Mutating a nanobody against a PqqD family protein

The target was a PqqD family protein from Paracoccaceae, possibly a single domain of it. Its site combined a largely hydrophobic strand surface with neighbouring loops, bordered by acidic side chains. All structures and binding effects described here were inferred by computation, and none was observed experimentally.

Target sequence: MSKNKFEVPSESIVHEEFDGDLVILNLETGQYFGLNLTASLIWNALMQGASADSLASINGISSTLQSFITRLVDLGLVVETTSPGTQPDPVLKKSLEDASAAPDLEIYDDLSDLILADPIHDVDNAEGWPKMPGQS

Starting nanobody sequence: QVQLQESGGGLVQAGGSLRLSCAASGSISSAFMVGWYRQAPGKQRELVAAIIFEDYTLYANSVKGRFTISRDNAANTVYLQMNSLKPEDTAVYYCNVNLSKRRSSGDNYWGQGTQVTVSS

Residues are numbered sequentially along each chain, not by an antibody scheme. Initially, the nanobody's CDR1 and CDR2 covered the target's strands, CDR2 also ran alongside its Leu114 to Ala117 loop, and basic CDR3 residues met its Asp21, Glu106 and Asp110. Each step mutated the baseline, the best design so far, which at first was the starting nanobody.

Step 1, Y56K+L99P, gave a poorer predicted binder. In CDR2, Tyr56 had rested against the target's Val14, Leu27 and Leu116, while Leu99 in CDR3 only grazed its Phe18 and Asp19. The variant could not be placed reliably. A charge may have suited that hydrophobic patch badly, or proline may have distorted CDR3.

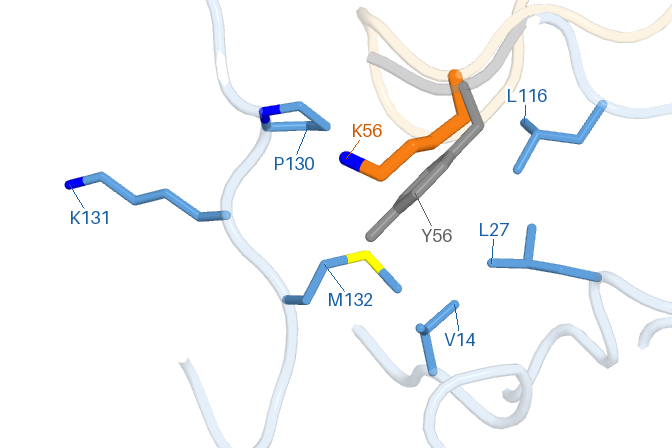
Y56K overlaid on the earlier pose near the target's Val14, Leu27 and Leu116, with the old side chain gray, the new one orange and target residues blue. Dashes in these pictures mark polar contacts in a single prediction; only those that persist from model to model count as bonds in the text.

After step 2, F32Q+F53M, the nanobody was expected to be a weaker binder. Its Phe32 (CDR1) had contacted the target's Phe18, Val23 and Tyr32, and its Phe53 (CDR2) had spanned Val14, His15, Glu16, Val23 and Leu25. No dependable pose emerged, perhaps because flexible side chains covered the strands less well than flat rings.

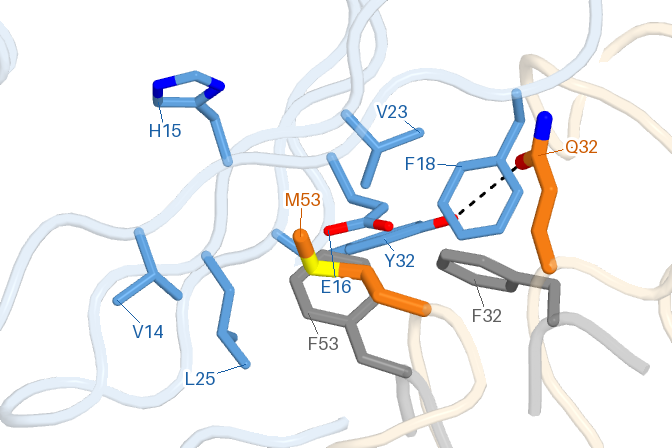
F32Q+F53M beside the target's Val14, Phe18, Val23, Leu25 and Tyr32.

L58S+Y59L, in step 3, also made a poorer predicted binder. In CDR2, Leu58 had nestled among the target's Leu111, Leu114 and Leu116, while Tyr59 lay against Ala117 and shared a backbone hydrogen bond with Ile115. The new pose was uncertain, but a small polar serine would plausibly leave those leucines uncovered.

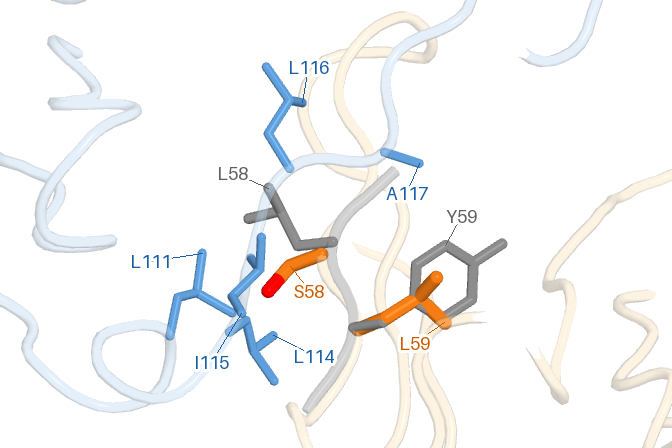
L58S+Y59L overlaid on the earlier pose near the target's Leu111 and Leu114 to Ala117.

Step 4 introduced S30Q+F53E, and the result was expected to be a much weaker binder, with no reliable placement. Ser30 in CDR1 had merely brushed the target's Phe18, so suspicion fell on position 53, where glutamate would bring negative charge to nonpolar residues and the target's Glu16.

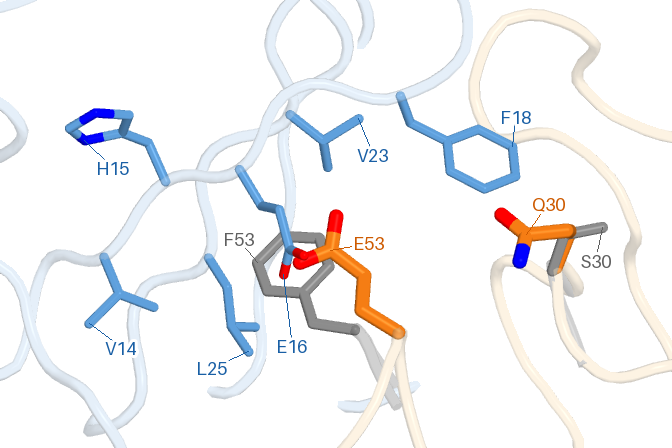
S30Q+F53E overlaid on the earlier pose near the target's Val14, Glu16, Phe18 and Leu25.

With F53K+T57Y, step 5 produced a poorer predicted binder, again without a trustworthy pose. Thr57 in CDR2 had made a backbone hydrogen bond to the target's Ala117. Methionine, glutamate and lysine at position 53 had now all accompanied losses, suggesting that the ring mattered, although none was tested alone.

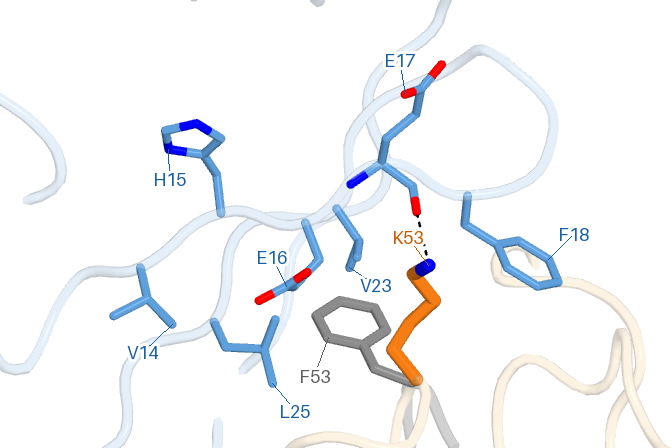
F53K near the target's Val14, Glu16, Val23 and Leu25.

The step 6 variant, A31G+Y56V, was expected to be a weaker binder. Ala31 in CDR1 had only skimmed the target's Phe18, and the variant's position was unresolved. Valine may have been too short to replace Tyr56 against the target, or glycine may have loosened CDR1.

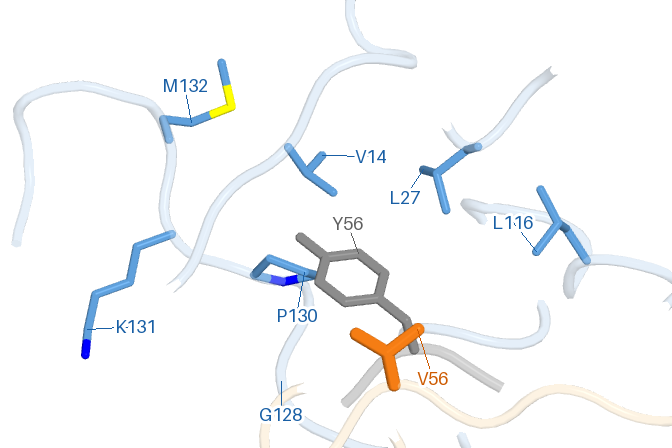
Y56V near the target's Val14, Leu27 and Leu116.

Step 7, I52V+L58F, yielded a better predicted binder. The pose moved, and CDR2 position 52 exchanged the target's Tyr32 for Leu25 and Leu111. Phe58 kept the contacts with Leu111, Leu114 and Leu116 and also reached Leu25. A larger ring beside a smaller neighbour may have fitted this leucine cluster more closely. Both mutations entered the baseline.

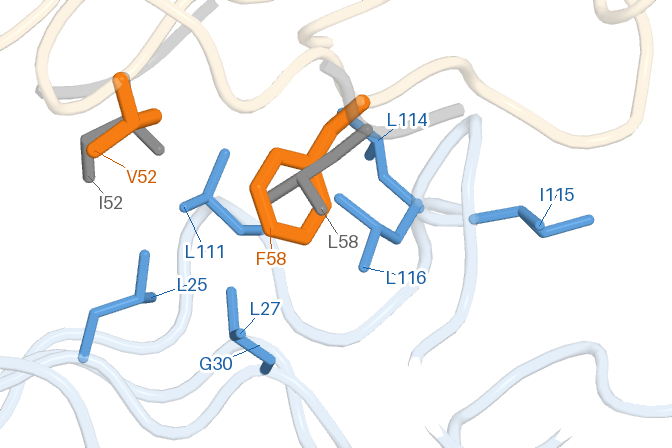
I52V+L58F among the target's Leu25, Leu111, Leu114 and Leu116.

Adding A31P+K101F in step 8 gave a design expected to be a stronger binder, and it became the baseline. Like alanine, Pro31 hardly met the target's Phe18. In CDR3, Lys101 had contacted Val23 and Gly34, with a backbone hydrogen bond to Tyr108. Phe101 lacked that bond but lay against all of these residues and Asp21. Wider packing or a stiffer CDR1 may have helped, even though the shifted pose took Phe58 off the target's Leu111 and brought the nanobody's Asp107 near the like-charged Asp19.

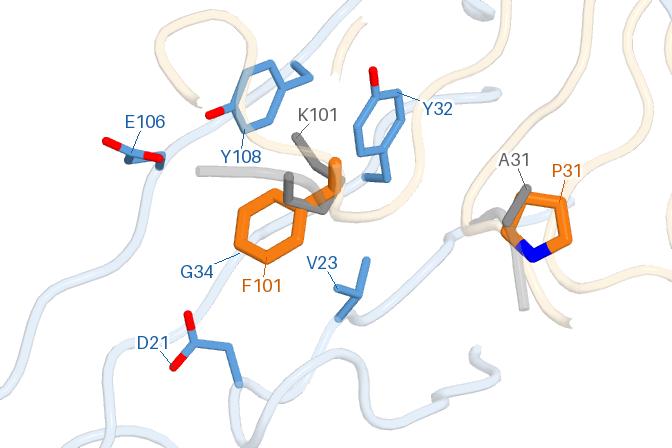
A31P+K101F, with the earlier binder overlaid on the new pose, near the target's Asp21, Val23, Gly34 and Tyr108.

Step 9, S30I+Y56I, was an equally good predicted binder, or nearly so, and the baseline stayed. Ile30 remained marginal at the target's Phe18. Ile56 kept Leu27 and traded Val14 and Leu116 for Leu25, while Phe58 regained Leu111 as the pose adjusted. A ring at 56 therefore seemed dispensable when other packing compensated.

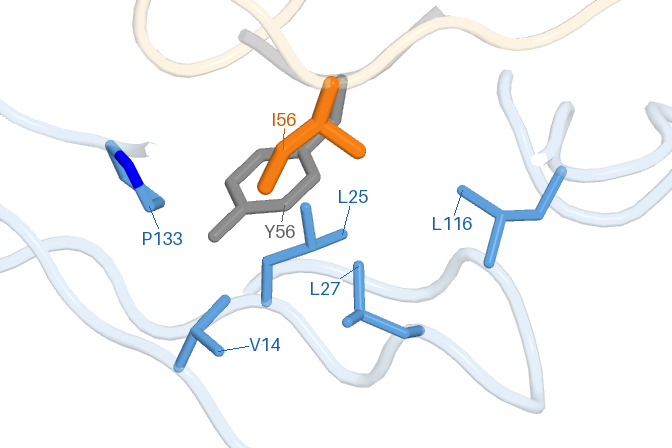
Y56I near the target's Val14, Leu25, Leu27 and Leu116.

A much poorer predicted binder came from F32Y+Y56M in step 10. The nanobody's Tyr32 kept the phenylalanine's partners, but Met56 held only the target's Val14. In the altered pose, Val52 lost Leu25 and Phe101 lost Tyr108. This thinner packing probably outweighed moving Asp107 away from the target's Asp19, though the added hydroxyl at 32 could also have contributed.

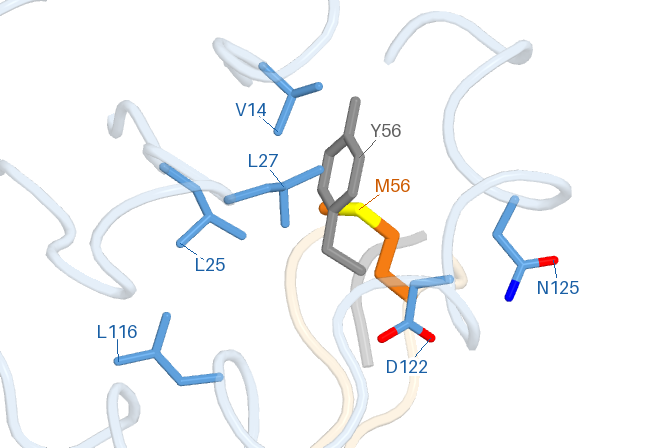
Y56M near the target's Val14, Leu27 and Leu116.

For step 11, Y59I+F101S, predicted binding was about unchanged, and neither mutation was kept. Ile59 preserved the backbone bond to the target's Ile115 but lost Ala117. Ser101 gave up Asp21 and Gly34, retained Val23 and Tyr108, added Tyr32 and bonded to Tyr108 through its backbone. With the pose shifted, Arg102 reached the target's Gly34 and Glu106, and Phe58 reached Leu111, perhaps offsetting the lost rings.

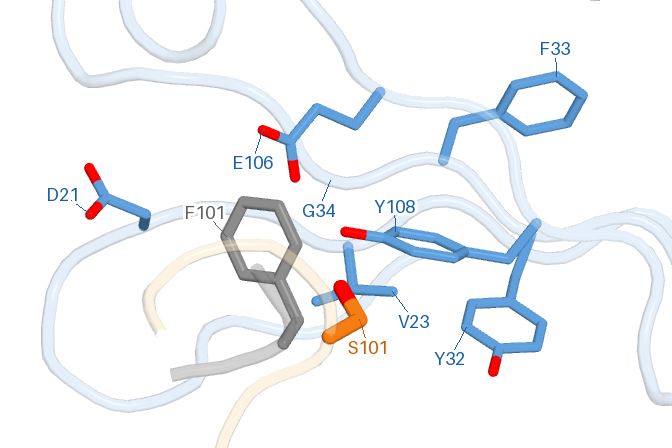
F101S near the target's Asp21, Val23, Tyr32, Gly34 and Tyr108.

Step 12 tried S30L+T57S, which was expected to bind about as well as the baseline and was not retained. Despite some movement, Leu30 still only grazed the target's Phe18, and Ser57 maintained the bond to Ala117. Because that bond used backbone atoms, threonine's methyl group was probably unnecessary.

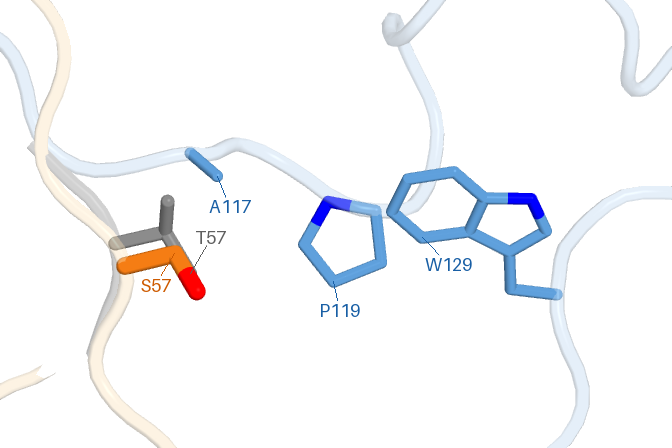
T57S beside the target's Ala117.

F58L+D107N made step 13 a poorer predicted binder. Phe58 had been touching the target's Leu25, Leu114, Ile115 and Leu116, whereas Leu58 met only Leu111, which Val52 lost in the changed pose. Asn107 in CDR3 removed the like-charge pairing with Asp19 but found no stable partner. Any electrostatic relief apparently fell short of the packing lost.

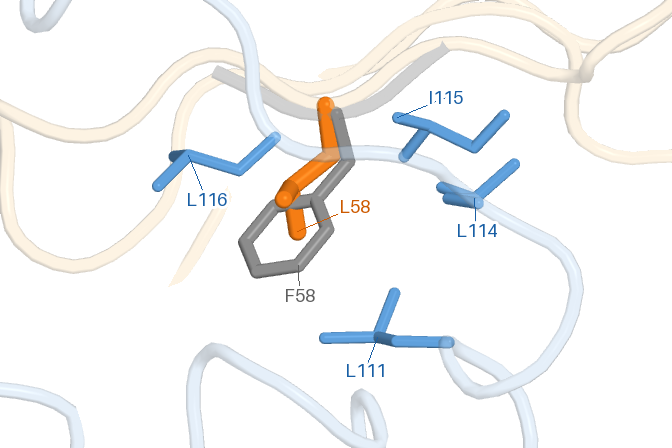
F58L, with the earlier binder overlaid on the new pose, near the target's Leu111, Leu114, Ile115 and Leu116.

The nanobody from step 14, V52G+S100K, was expected to be a far weaker binder. Val52 had sat against the target's Leu25 and Leu111, and Ser100 in CDR3 had lightly touched Asp19. No credible pose was found. Glycine may have left a cavity or made CDR2 too flexible, and offering a lysine near Asp19 did not rescue the design.

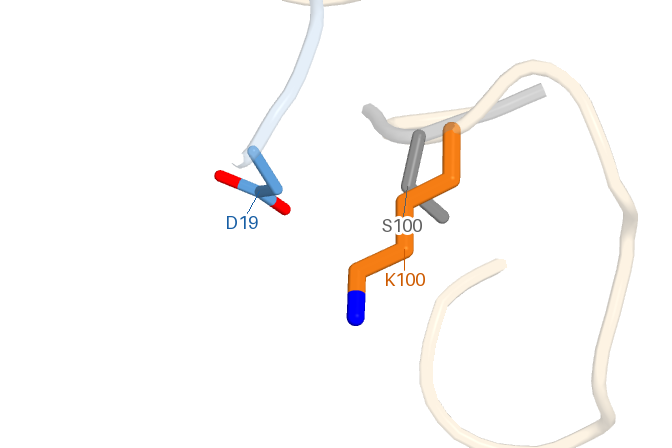
S100K overlaid on the earlier pose near the target's Asp19.

In step 15, Y56F+F58L resulted in a poorer predicted binder. Phe56 kept the target's Val14 and Leu27 but not Leu116. Leu58 contacted Leu111, Leu114 and Leu116, giving up Leu25 and Ile115. The pose moved, costing Met33 its contact with the target's Leu111 and Arg103 a hydrogen bond to the target's Tyr32. Both reversions to Leu58 had missed Leu25, consistent with phenylalanine's reach being useful.

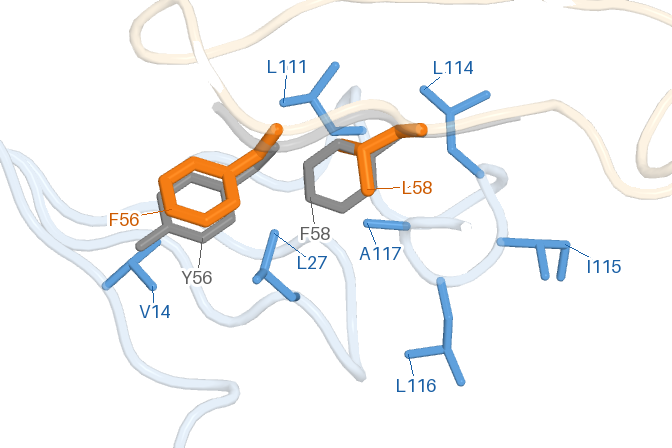
Y56F+F58L, with the earlier binder overlaid on the new pose, near the target's Val14, Leu27, Leu111 and Leu116.

Step 16, F32L+T57S, was expected to be a stronger binder and became the baseline. Leu32 kept the target's Phe18 and Val23 while releasing its Tyr32, and Ser57 preserved the bond to Ala117. The pose shifted, and Phe101 gained a backbone hydrogen bond to the target's Tyr108. T57S had appeared in the neutral step 12, hinting that the smaller residue at 32 let the loops settle, but neither mutation was isolated.

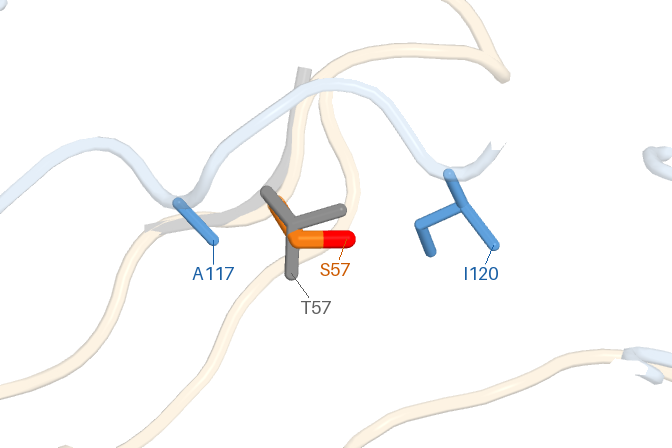
T57S, with the earlier binder overlaid on the new pose, beside the target's Ala117.

The best design overall carried A31P+F32L+I52V+T57S+L58F+K101F. It was a far better predicted binder than the starting nanobody, although its modelled interface was only moderately certain.

Final nanobody sequence: QVQLQESGGGLVQAGGSLRLSCAASGSISSPLMVGWYRQAPGKQRELVAAIVFEDYSFYANSVKGRFTISRDNAANTVYLQMNSLKPEDTAVYYCNVNLSFRRSSGDNYWGQGTQVTVSS

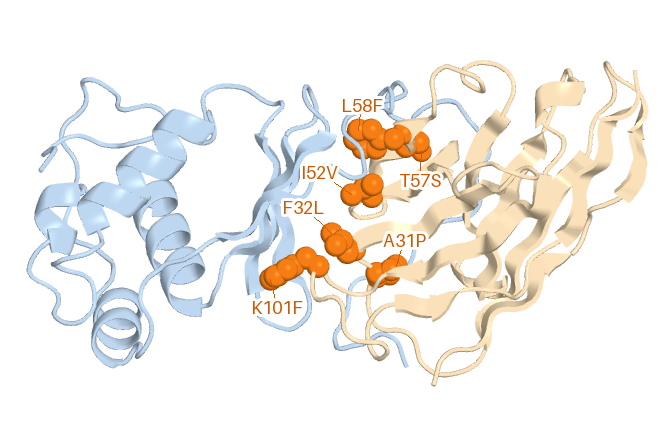
The final complex, with the target pale blue, the nanobody pale orange and side chains differing from the start as orange spheres.

The predictions favored a hydrophobic interface centred on CDR2, though paired mutations left each preference tentative. They favored Phe53 across the target's Val14 to Glu16, Phe18, Val23 and Leu25, and Val52 with Phe58 against its leucine cluster. Tyr56 suited Val14, Leu27 and Leu116, with isoleucine tolerated. Positions 57 and 59 supplied backbone bonds to Ala117 and Ile115 and accepted some side-chain variation, while framework residues Leu47, Asn61 and Lys64 supported the same target loop.

Outside CDR2, the predictions favored the nonpolar Leu32 against the target's Phe18 and Val23, alongside Pro31. Either phenylalanine or serine served at 101 near Tyr108, and Arg102 finished paired with the target's Asp21. Extra hydrophobic bulk at 30 brought no evident gain. The changes to avoid, on these predictions, were charges at 53 or 56, methionine at either, valine or phenylalanine at 56, glycine at 52 and a smaller side chain at 58.